The starting design was a nanobody (VHH) modelled against an HTH arsR-type domain-containing protein from Verrucomicrobiales. Structures and binding effects alike were computed, not measured. Residues are numbered sequentially along each chain, not by an antibody scheme.

Target sequence: MPADTVYAALGEPTRRRILQILSDGQPRTAGVLAGMVSKRLDATLKHLVGLRKAALVITADNTVDGRRQLYLLNPVIPVKPSAAGGRELDFGYCLMRC

Starting design: QVQLVESGGGLVQAGGSLRLSCAASGFTLSDNIVHWYRQAPGKEREWVAAIDVGNGRTHYADSVKGRFTISRDNAKNTVYLQMNSLKPEDTAVYYCNVIKIITRVSGIEYWGQGTQVTVSA

Predicted structure:
């Protein structure tokens, strides 16, 4: 995706919070994410679409149980520990400390 | 065909250790993310740990951090969960899970059959 598409996605506070949540490596459903960011499911899904379009998150489907779609941080995004016990996401253009 | 096989479960006293293995066949783990989940009787499946097999980056649930270590052996196409300082609360069926990347923004989730871990007081 073009760099300006990535910057546009990162400019939205709810989308940054979703990325912060997913940086712990745990895949989550849209319903769980909506609860964690205190937003309605439909609003959360719109954010997730934007994040996926920017290739910041990926979706995973289950081959046996296709009823549950999971979201996770795209593995191409470098994640490293910080001295304070948190994480840093390296988008190349900037670092996001979680 | 894609298969994940867990092993290493068993009965252990509190404070003891076990090492679980997740061996993959039908694809190479090194391009993928492997997770461990667990499910106690009557409870929902709980995420435990993850490793990006390609670069070795690891993540842990707060409930196991400092006690469990996830690791890889790419030559054996296998991921491990070393569980130390085990507590009765760790009693569960442990499942290996992989998300095989299919496109730049999508993957498919595969599950193993699980291995029982029982921690007695």
């Amino acid at each position: 995706m073009p760099a300006d598409t990535v910057y546009a996605a990162l400019g939205e506070p709810t989308r940054r919070r979703i990325l912060q949540i997913l940086s712990d490596g745990q895949p989550r459903t849209a319903g769980v994410l909506a609860g964690m960011v205190s937003k309605r499911l439909d609003a959360t899904l719109k954010h997730l679409v934007g994040l996926r379009k920017a290739a910041l998150v990926i979706t995973a489907d289950n081959t046996v149980d296709g009823r549950r779609q999971l979201y996770l941080l795209n593995p191409v995004i470098p994640v490293k520990p910080s001295a304070a016990g948190g994480r840093e996401l390296d988008f190349g253009y900037c670092l996001m400390r979680c | 065909q894609v298969q994940l096989v867990e092993s290493g479960g068993g009965l252990v006293q509190a404070g003891g250790s076990l090492r679980l293995s997740c061996a993959a066949s039908g694809f190479t783990l090194s391009d993928n993310i492997v997770h461990w989940y667990r499910q106690a009787p009557g409870k929902e499946r709980e995420w435990v740990a993850a490793i990006d097999v390609g670069n070795g980056r690891t993540h842990y649930a707060d409930s196991v951090k400092g006690r469990f270590t996830i690791s890889r052996d790419n030559a054996k196409n296998t991921v491990y969960l070393q569980m130390n300082s085990l507590k009765p609360e760790d009693t569960a069926v442990y499942y290996c899970n992989v998300i095989k990347i299919i496109t730049r923004v999508s993957g498919i989730e595969y599950w193993g059959q699980g291995t029982q871990v029982t921690v007695s007081a």

The binder's CDR3 lay along a target strand, with backbone hydrogen bonds from Val105 to target Thr59, Gly107 to Thr59 and Asp61, and Glu109 to Asp61 and Thr63. Binder Ile99 rested against target Ala60 and Leu72, while Ile108 and Tyr110 leaned on Thr63. Outside CDR3, binder His35, Trp47 and His59 covered the target stretch from Asp24 to Pro27, Ile33 met Pro75, and Arg57 reached Val79. Each trial applied a mutation to the parent sequence, the best design up to that point, which was replaced only when the prediction improved.

In the first trial, the complex bearing G107E was predicted to be far looser than that of the parent sequence. Gly107 in CDR3 had paired its backbone with target Thr59 and Asp61, whereas the variant could not be placed reliably. Glutamate may have crowded this close approach and brought a negative charge near Asp61.

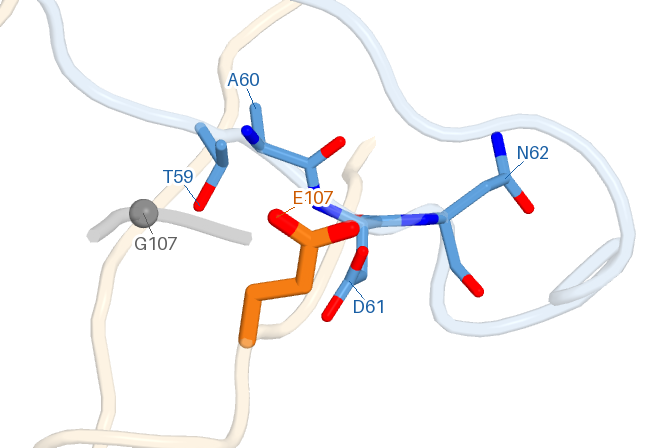
G107E on the parent pose beside target Thr59 to Asn62, with the old side chain gray, the new one orange and target residues blue. The close-ups each come from a single predicted structure, whose polar contacts are dashed; the text counts only contacts that most of the models share.

Versus the parent sequence, Y110E was predicted to bind far worse. The ring of Tyr110, at the end of CDR3, had rested on target Thr63, and no dependable binding mode emerged without it. That lone contact hardly explained so large a loss, although the ring may also have supported the loop.

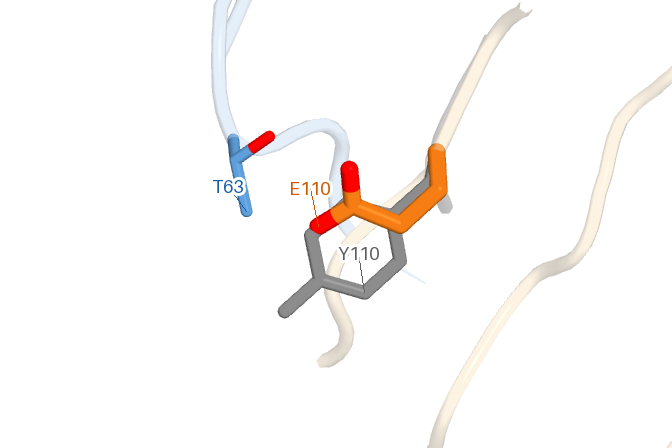
Y110E on the parent pose, with target Thr63.

R57F on the target was a probable wash. In CDR2, Arg57 had lain against target Val79 and hydrogen-bonded to the Ile77 backbone. Phenylalanine gave up that bond but touched both Val79 and Lys80. Elsewhere, binder His59 reached Val79 and Glu109 lost its backbone bond to target Thr63. The gains and losses may have cancelled, and Arg57 stayed.

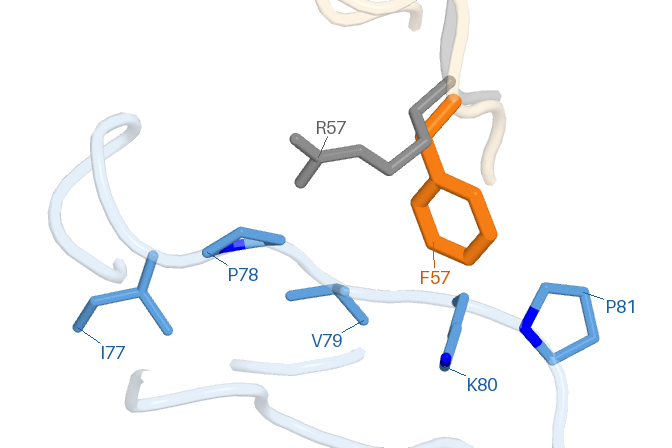
R57F beside target Ile77 to Pro81.

The predicted binding outcome for D52E, relative to the parent sequence, was a gain. Asp52 in CDR2 had only grazed target Pro75, whereas glutamate settled against it. The extra methylene probably supplied nonpolar surface for the proline ring. Binder Glu109 lost its backbone bond to target Thr63 here too, but D52E was carried forward.

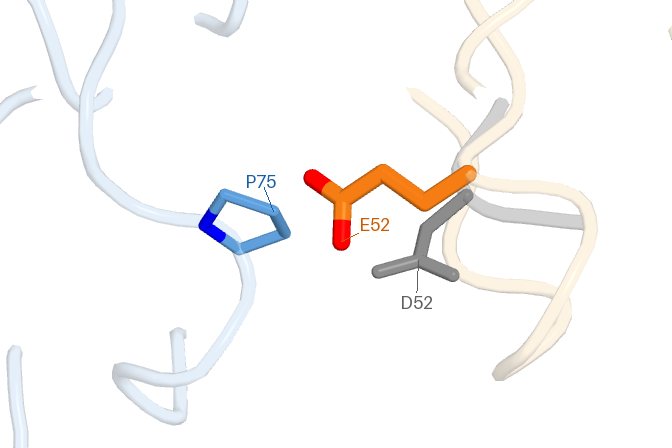
D52E beside target Pro75.

Versus this new parent, the I108A variant was probably a much weaker binder. Ile108 in CDR3 had leaned on target Thr63, but alanine only brushed Thr63 and Val64, and the binder adopted a different pose. Branched side chains favor an extended backbone, so the truncation may have cost both contact surface and loop shape.

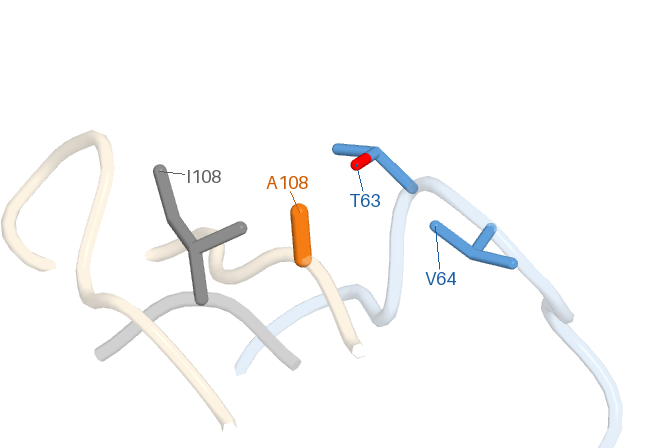
I108A near target Thr63 and Val64, with the parent laid onto the variant's pose.

Checked in silico, I108V looked like a wash. Valine kept the contact that isoleucine had made with target Thr63. Set beside the alanine result, this suggested that a β-branched side chain sufficed and that isoleucine's extra carbon added little. Ile108 was retained.

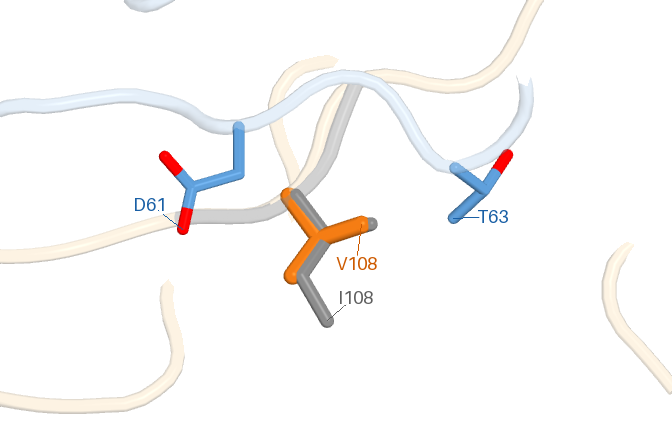
I108V beside target Asp61 and Thr63.

The complex bearing G107A was expected to be far looser than that of the parent sequence. As with glutamate, the model found no convincing arrangement to replace the pairing of Gly107 with target Thr59 and Asp61. Because a neutral methyl group was enough to cause this, charge could not be the whole explanation. The position probably lacked room for a side chain or required a backbone geometry peculiar to glycine.

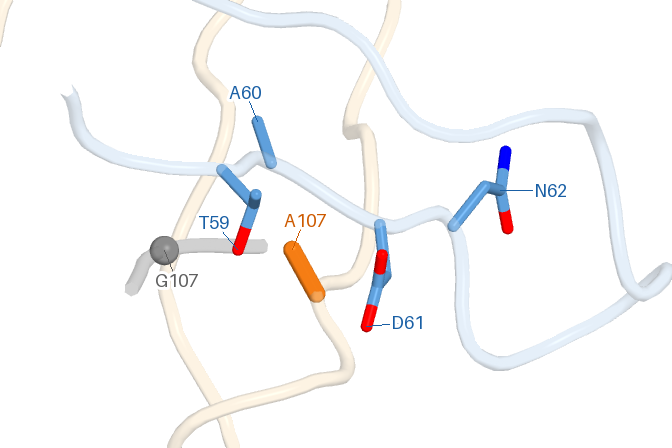
G107A on the parent pose, with target Thr59 to Asn62.

Versus the parent sequence, V105D was computed to bind far worse. Val105 in CDR3 had nestled against target Arg52 and Ala55 while its backbone hydrogen-bonded to Arg52 and Thr59. The variant's placement was uncertain, despite the positive arginine nearby. The likely cost was burying a carboxylate where valine had provided a compact, strand-favoring shape.

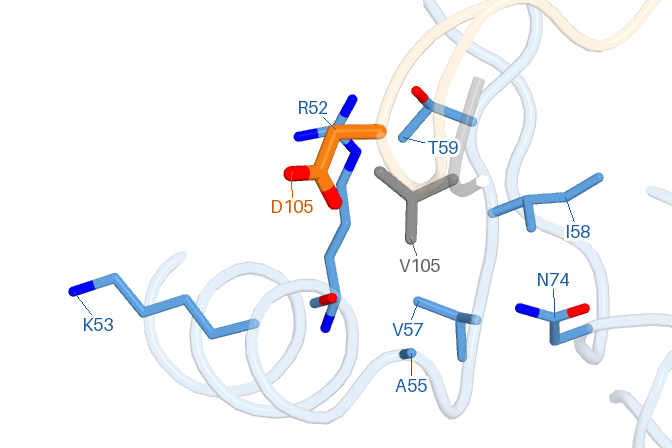
V105D on the parent pose, with target residues including Arg52, Ala55 and Thr59.

E109Q on the target was a probable improvement. In the parent sequence, Glu109 of CDR3 had engaged only target Asp61, backbone to backbone. Glutamine kept that link, hydrogen-bonded to the backbones of Ala60 and Arg68, and fitted against Ala60, Asp61, Asn62 and Leu70. Unlike a carboxylate, its neutral amide can donate hydrogen bonds to backbone carbonyls, which plausibly let it tuck in. Although binder Ile108 lost its contact with target Thr63, E109Q joined D52E in the parent sequence.

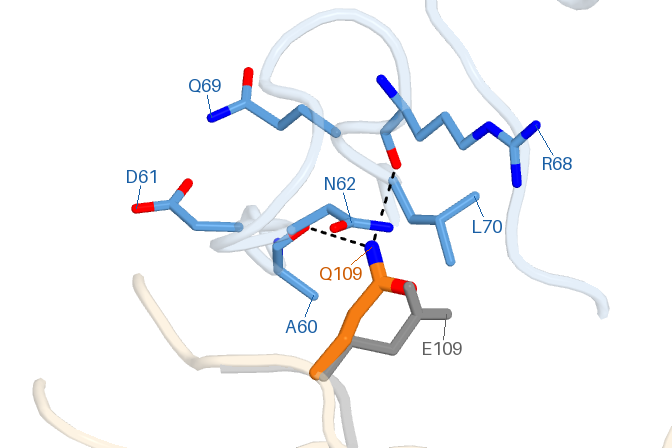
E109Q among target Ala60 to Asn62 and Arg68 to Leu70.

The computed outcome for R104Y, with the updated parent as the point of comparison, was a wash. Arg104 in CDR3 had bonded to target Asn74 through its own backbone. Tyrosine preserved this and added a contact with Ala55. The main chain therefore seemed to matter more than the side chain, and Arg104 was kept.

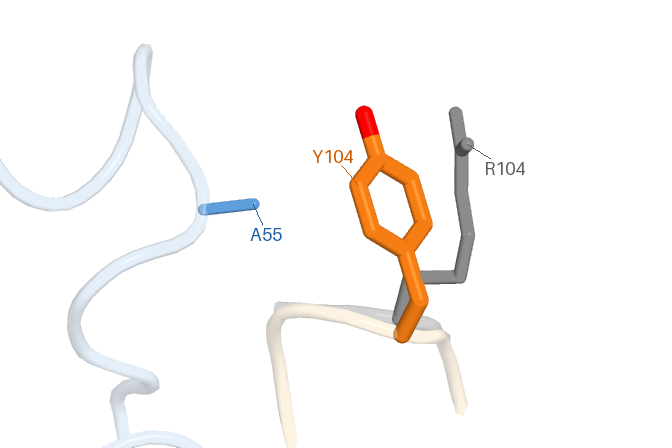
R104Y beside target Ala55.

Versus the parent sequence, the E52I variant was probably the stronger binder. Both side chains lay against target Pro75, so the contacts alone did not explain the gain. A hydrocarbon presumably suited the proline ring better and avoided the cost of stripping water from a charge. Binder Arg57 lost a hydrogen bond it had been making to the target Pro75 backbone, yet Ile52 was carried forward alongside Gln109.

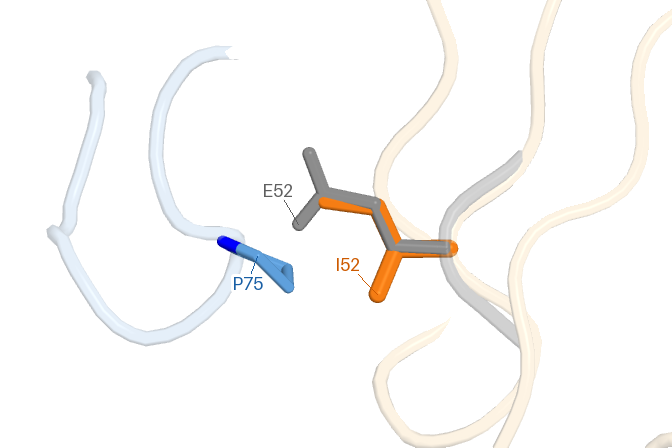
E52I beside target Pro75.

Checked in silico, S106R looked like neither an upgrade nor a downgrade. Ser106 in CDR3 had only skimmed target Arg52, Ile58 and Thr59, while arginine formed a salt bridge with Asp61. Such a pair may barely repay the cost of desolvating and ordering a long side chain. Ser106 remained.

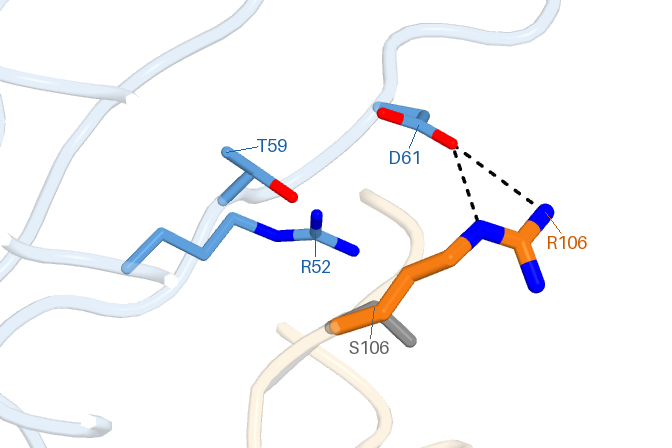
S106R with target Arg52, Thr59 and Asp61.

The complex bearing I52L was likely no different in strength from that of the parent sequence. Leucine met target Pro75 as isoleucine had, suggesting that nonpolar character and reach counted for more than the branching pattern. Ile52 stayed.

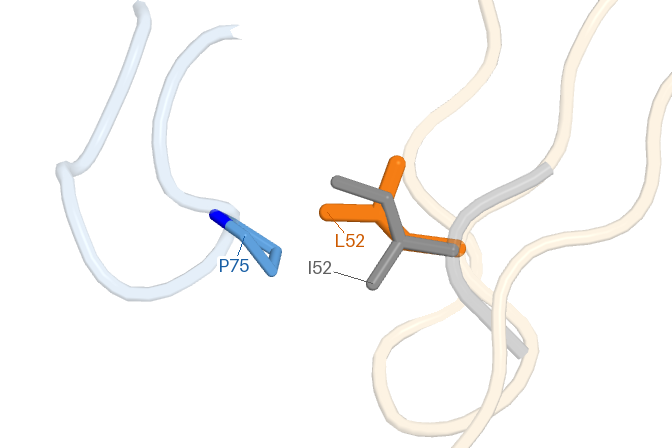
I52L beside target Pro75.

Versus the parent sequence, H59Q was predicted to bind about equally well. Binder His59 in CDR2 had covered target Asp24 and Gly25 and hydrogen-bonded to the Asp24 backbone. Glutamine covered the same residues but bonded to the Ser23 backbone instead. The exchange appeared even, and histidine was retained.

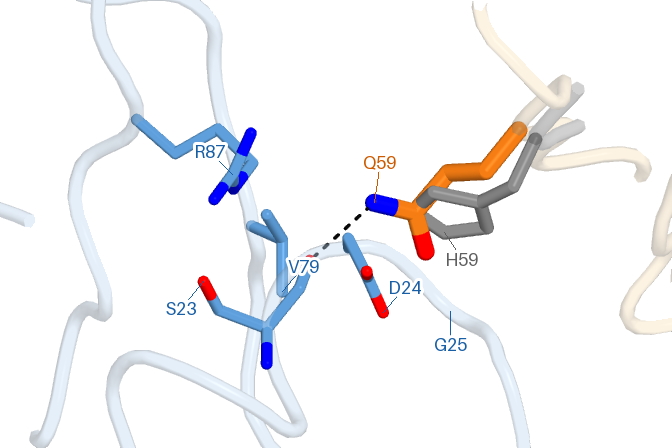
H59Q with target residues including Ser23, Asp24 and Gly25.

R57S on the target was a probable wash. By this stage binder Arg57 only lay against target Val79, and serine made no persistent contact at all. Losing that contact without a clear penalty implied that it contributed little. The parent sequence was unchanged.

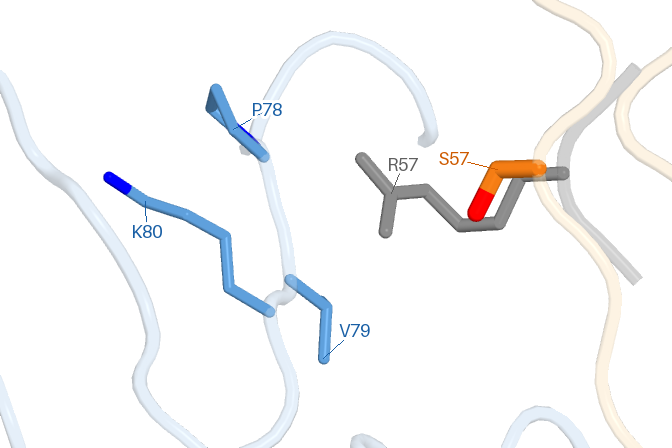
R57S near target Pro78, Val79 and Lys80.

The predicted outcome for R57Y, relative to the parent sequence, was a loss. Tyrosine lay against target Pro78 in place of Val79. Binder His59 picked up Val79 but lost its bond to the target Asp24 backbone, while the Gln109 backbone gained one to target Thr63. Phenylalanine had been tolerated on an earlier parent, so ring size alone was an unlikely cause. The hydroxyl or the disturbance of His59 may have been responsible.

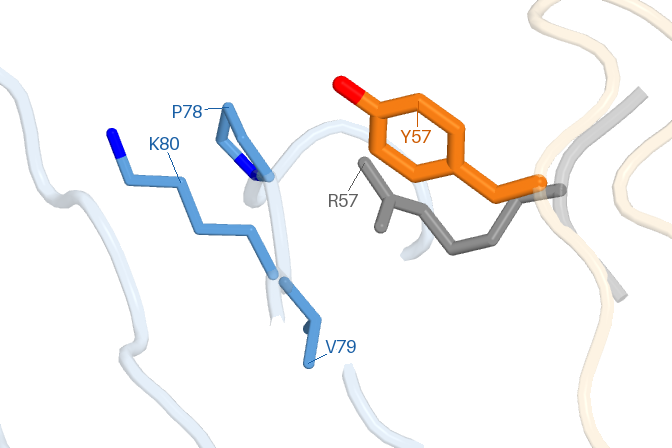
R57Y near target Pro78, Val79 and Lys80.

Versus the parent sequence, the V105T variant was probably an equally good binder. Threonine preserved valine's contacts with target Arg52 and Ala55 and its backbone bonds to Arg52 and Thr59, and its side chain added a hydrogen bond to Arg52. Taken with the aspartate result, this suggested that some polarity was acceptable in an uncharged residue of valine's shape. Val105 was kept.

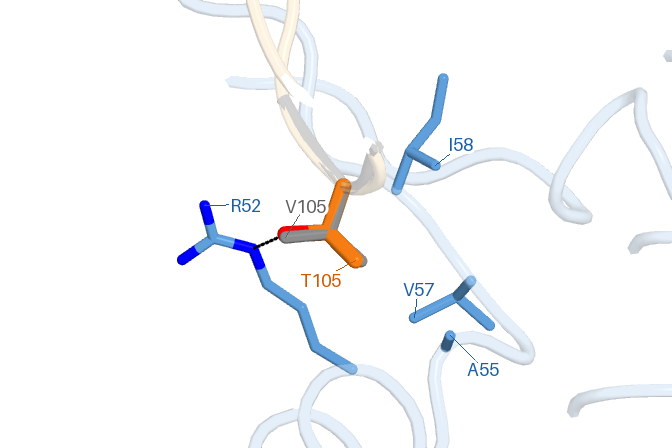
V105T with target Arg52, Ala55, Val57 and Ile58.

Checked in silico, I33F looked like a downgrade. Ile33 in CDR1 had rested on target Pro75, and phenylalanine kept that contact while also reaching Ile58. The added contact did not account for the decline, but the rigid ring may have been too bulky for the space.

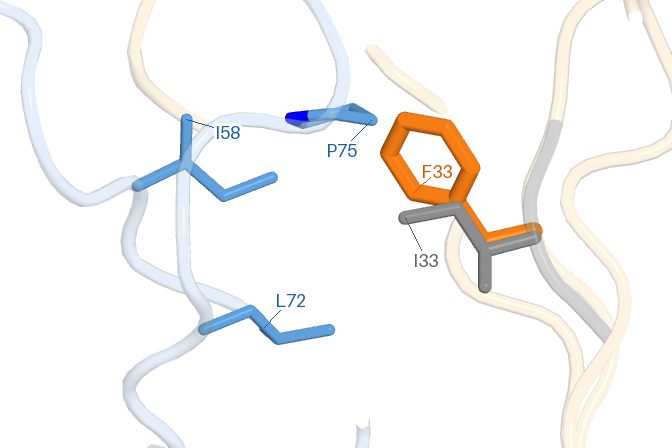
I33F with target Ile58, Leu72 and Pro75.

The complex bearing I33W was predicted to be far looser than that of the parent sequence. Tryptophan extended beyond target Pro75 to Gly25 and Leu72, and binder Gln109 lost its bond to the target Arg68 backbone. The penalty grew from phenylalanine to tryptophan, consistent with excess bulk pushing the interface out of its fit. Ile33 was retained.

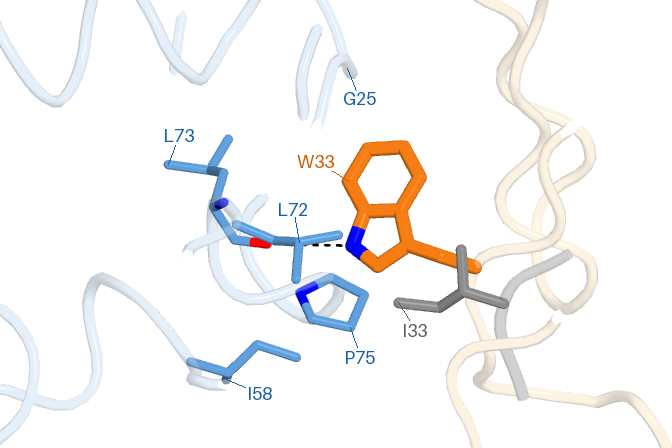
I33W with target residues including Gly25, Leu72 and Pro75.

The best design overall was D52I/E109Q, which had a confidently modelled interface and was predicted to bind far better than the starting design.

Final design: QVQLVESGGGLVQAGGSLRLSCAASGFTLSDNIVHWYRQAPGKEREWVAAIIVGNGRTHYADSVKGRFTISRDNAKNTVYLQMNSLKPEDTAVYYCNVIKIITRVSGIQYWGQGTQVTVSA

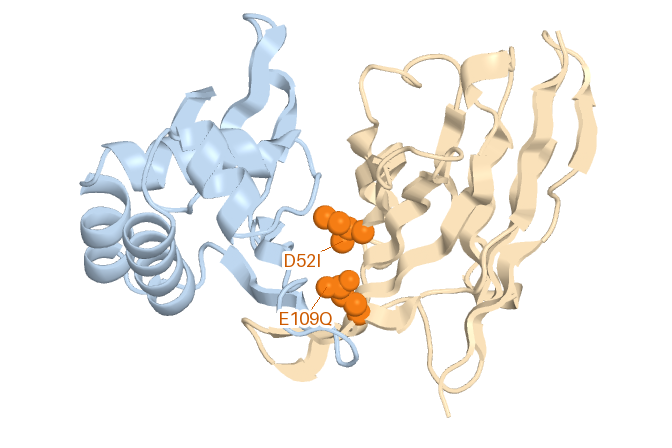
The final complex, with the target pale blue, the binder pale orange and the side chains differing from the start as orange spheres.

For this target, the predictions favored a CDR3 paired backbone to backbone with the Thr59 to Asp61 strand. On the binder, this called for glycine at 107, valine or threonine at 105, a β-branched residue at 108, and tyrosine over glutamate at 110. Glutamine at 109 suited the target backbone at Ala60 and Arg68. Target Pro75 was best served by medium-sized aliphatic residues, with isoleucine at binder position 33 and isoleucine or leucine at 52. Binder His35, Trp47 and Ile99 also lined the interface but went untested, as did framework Arg45, which ended up near the like charge of target Arg68.

The predictions argued against a side chain at binder position 107, alanine at 108, aromatic rings at 33, tyrosine at 57, and acidic residues at 52, 105, 109 or 110. The other substitutions tried at 57, 59, 104 and 106 made little difference, even when they added a contact or a salt bridge. The predicted gains came from replacing charges at the interface with neutral side chains suited to the surface they faced.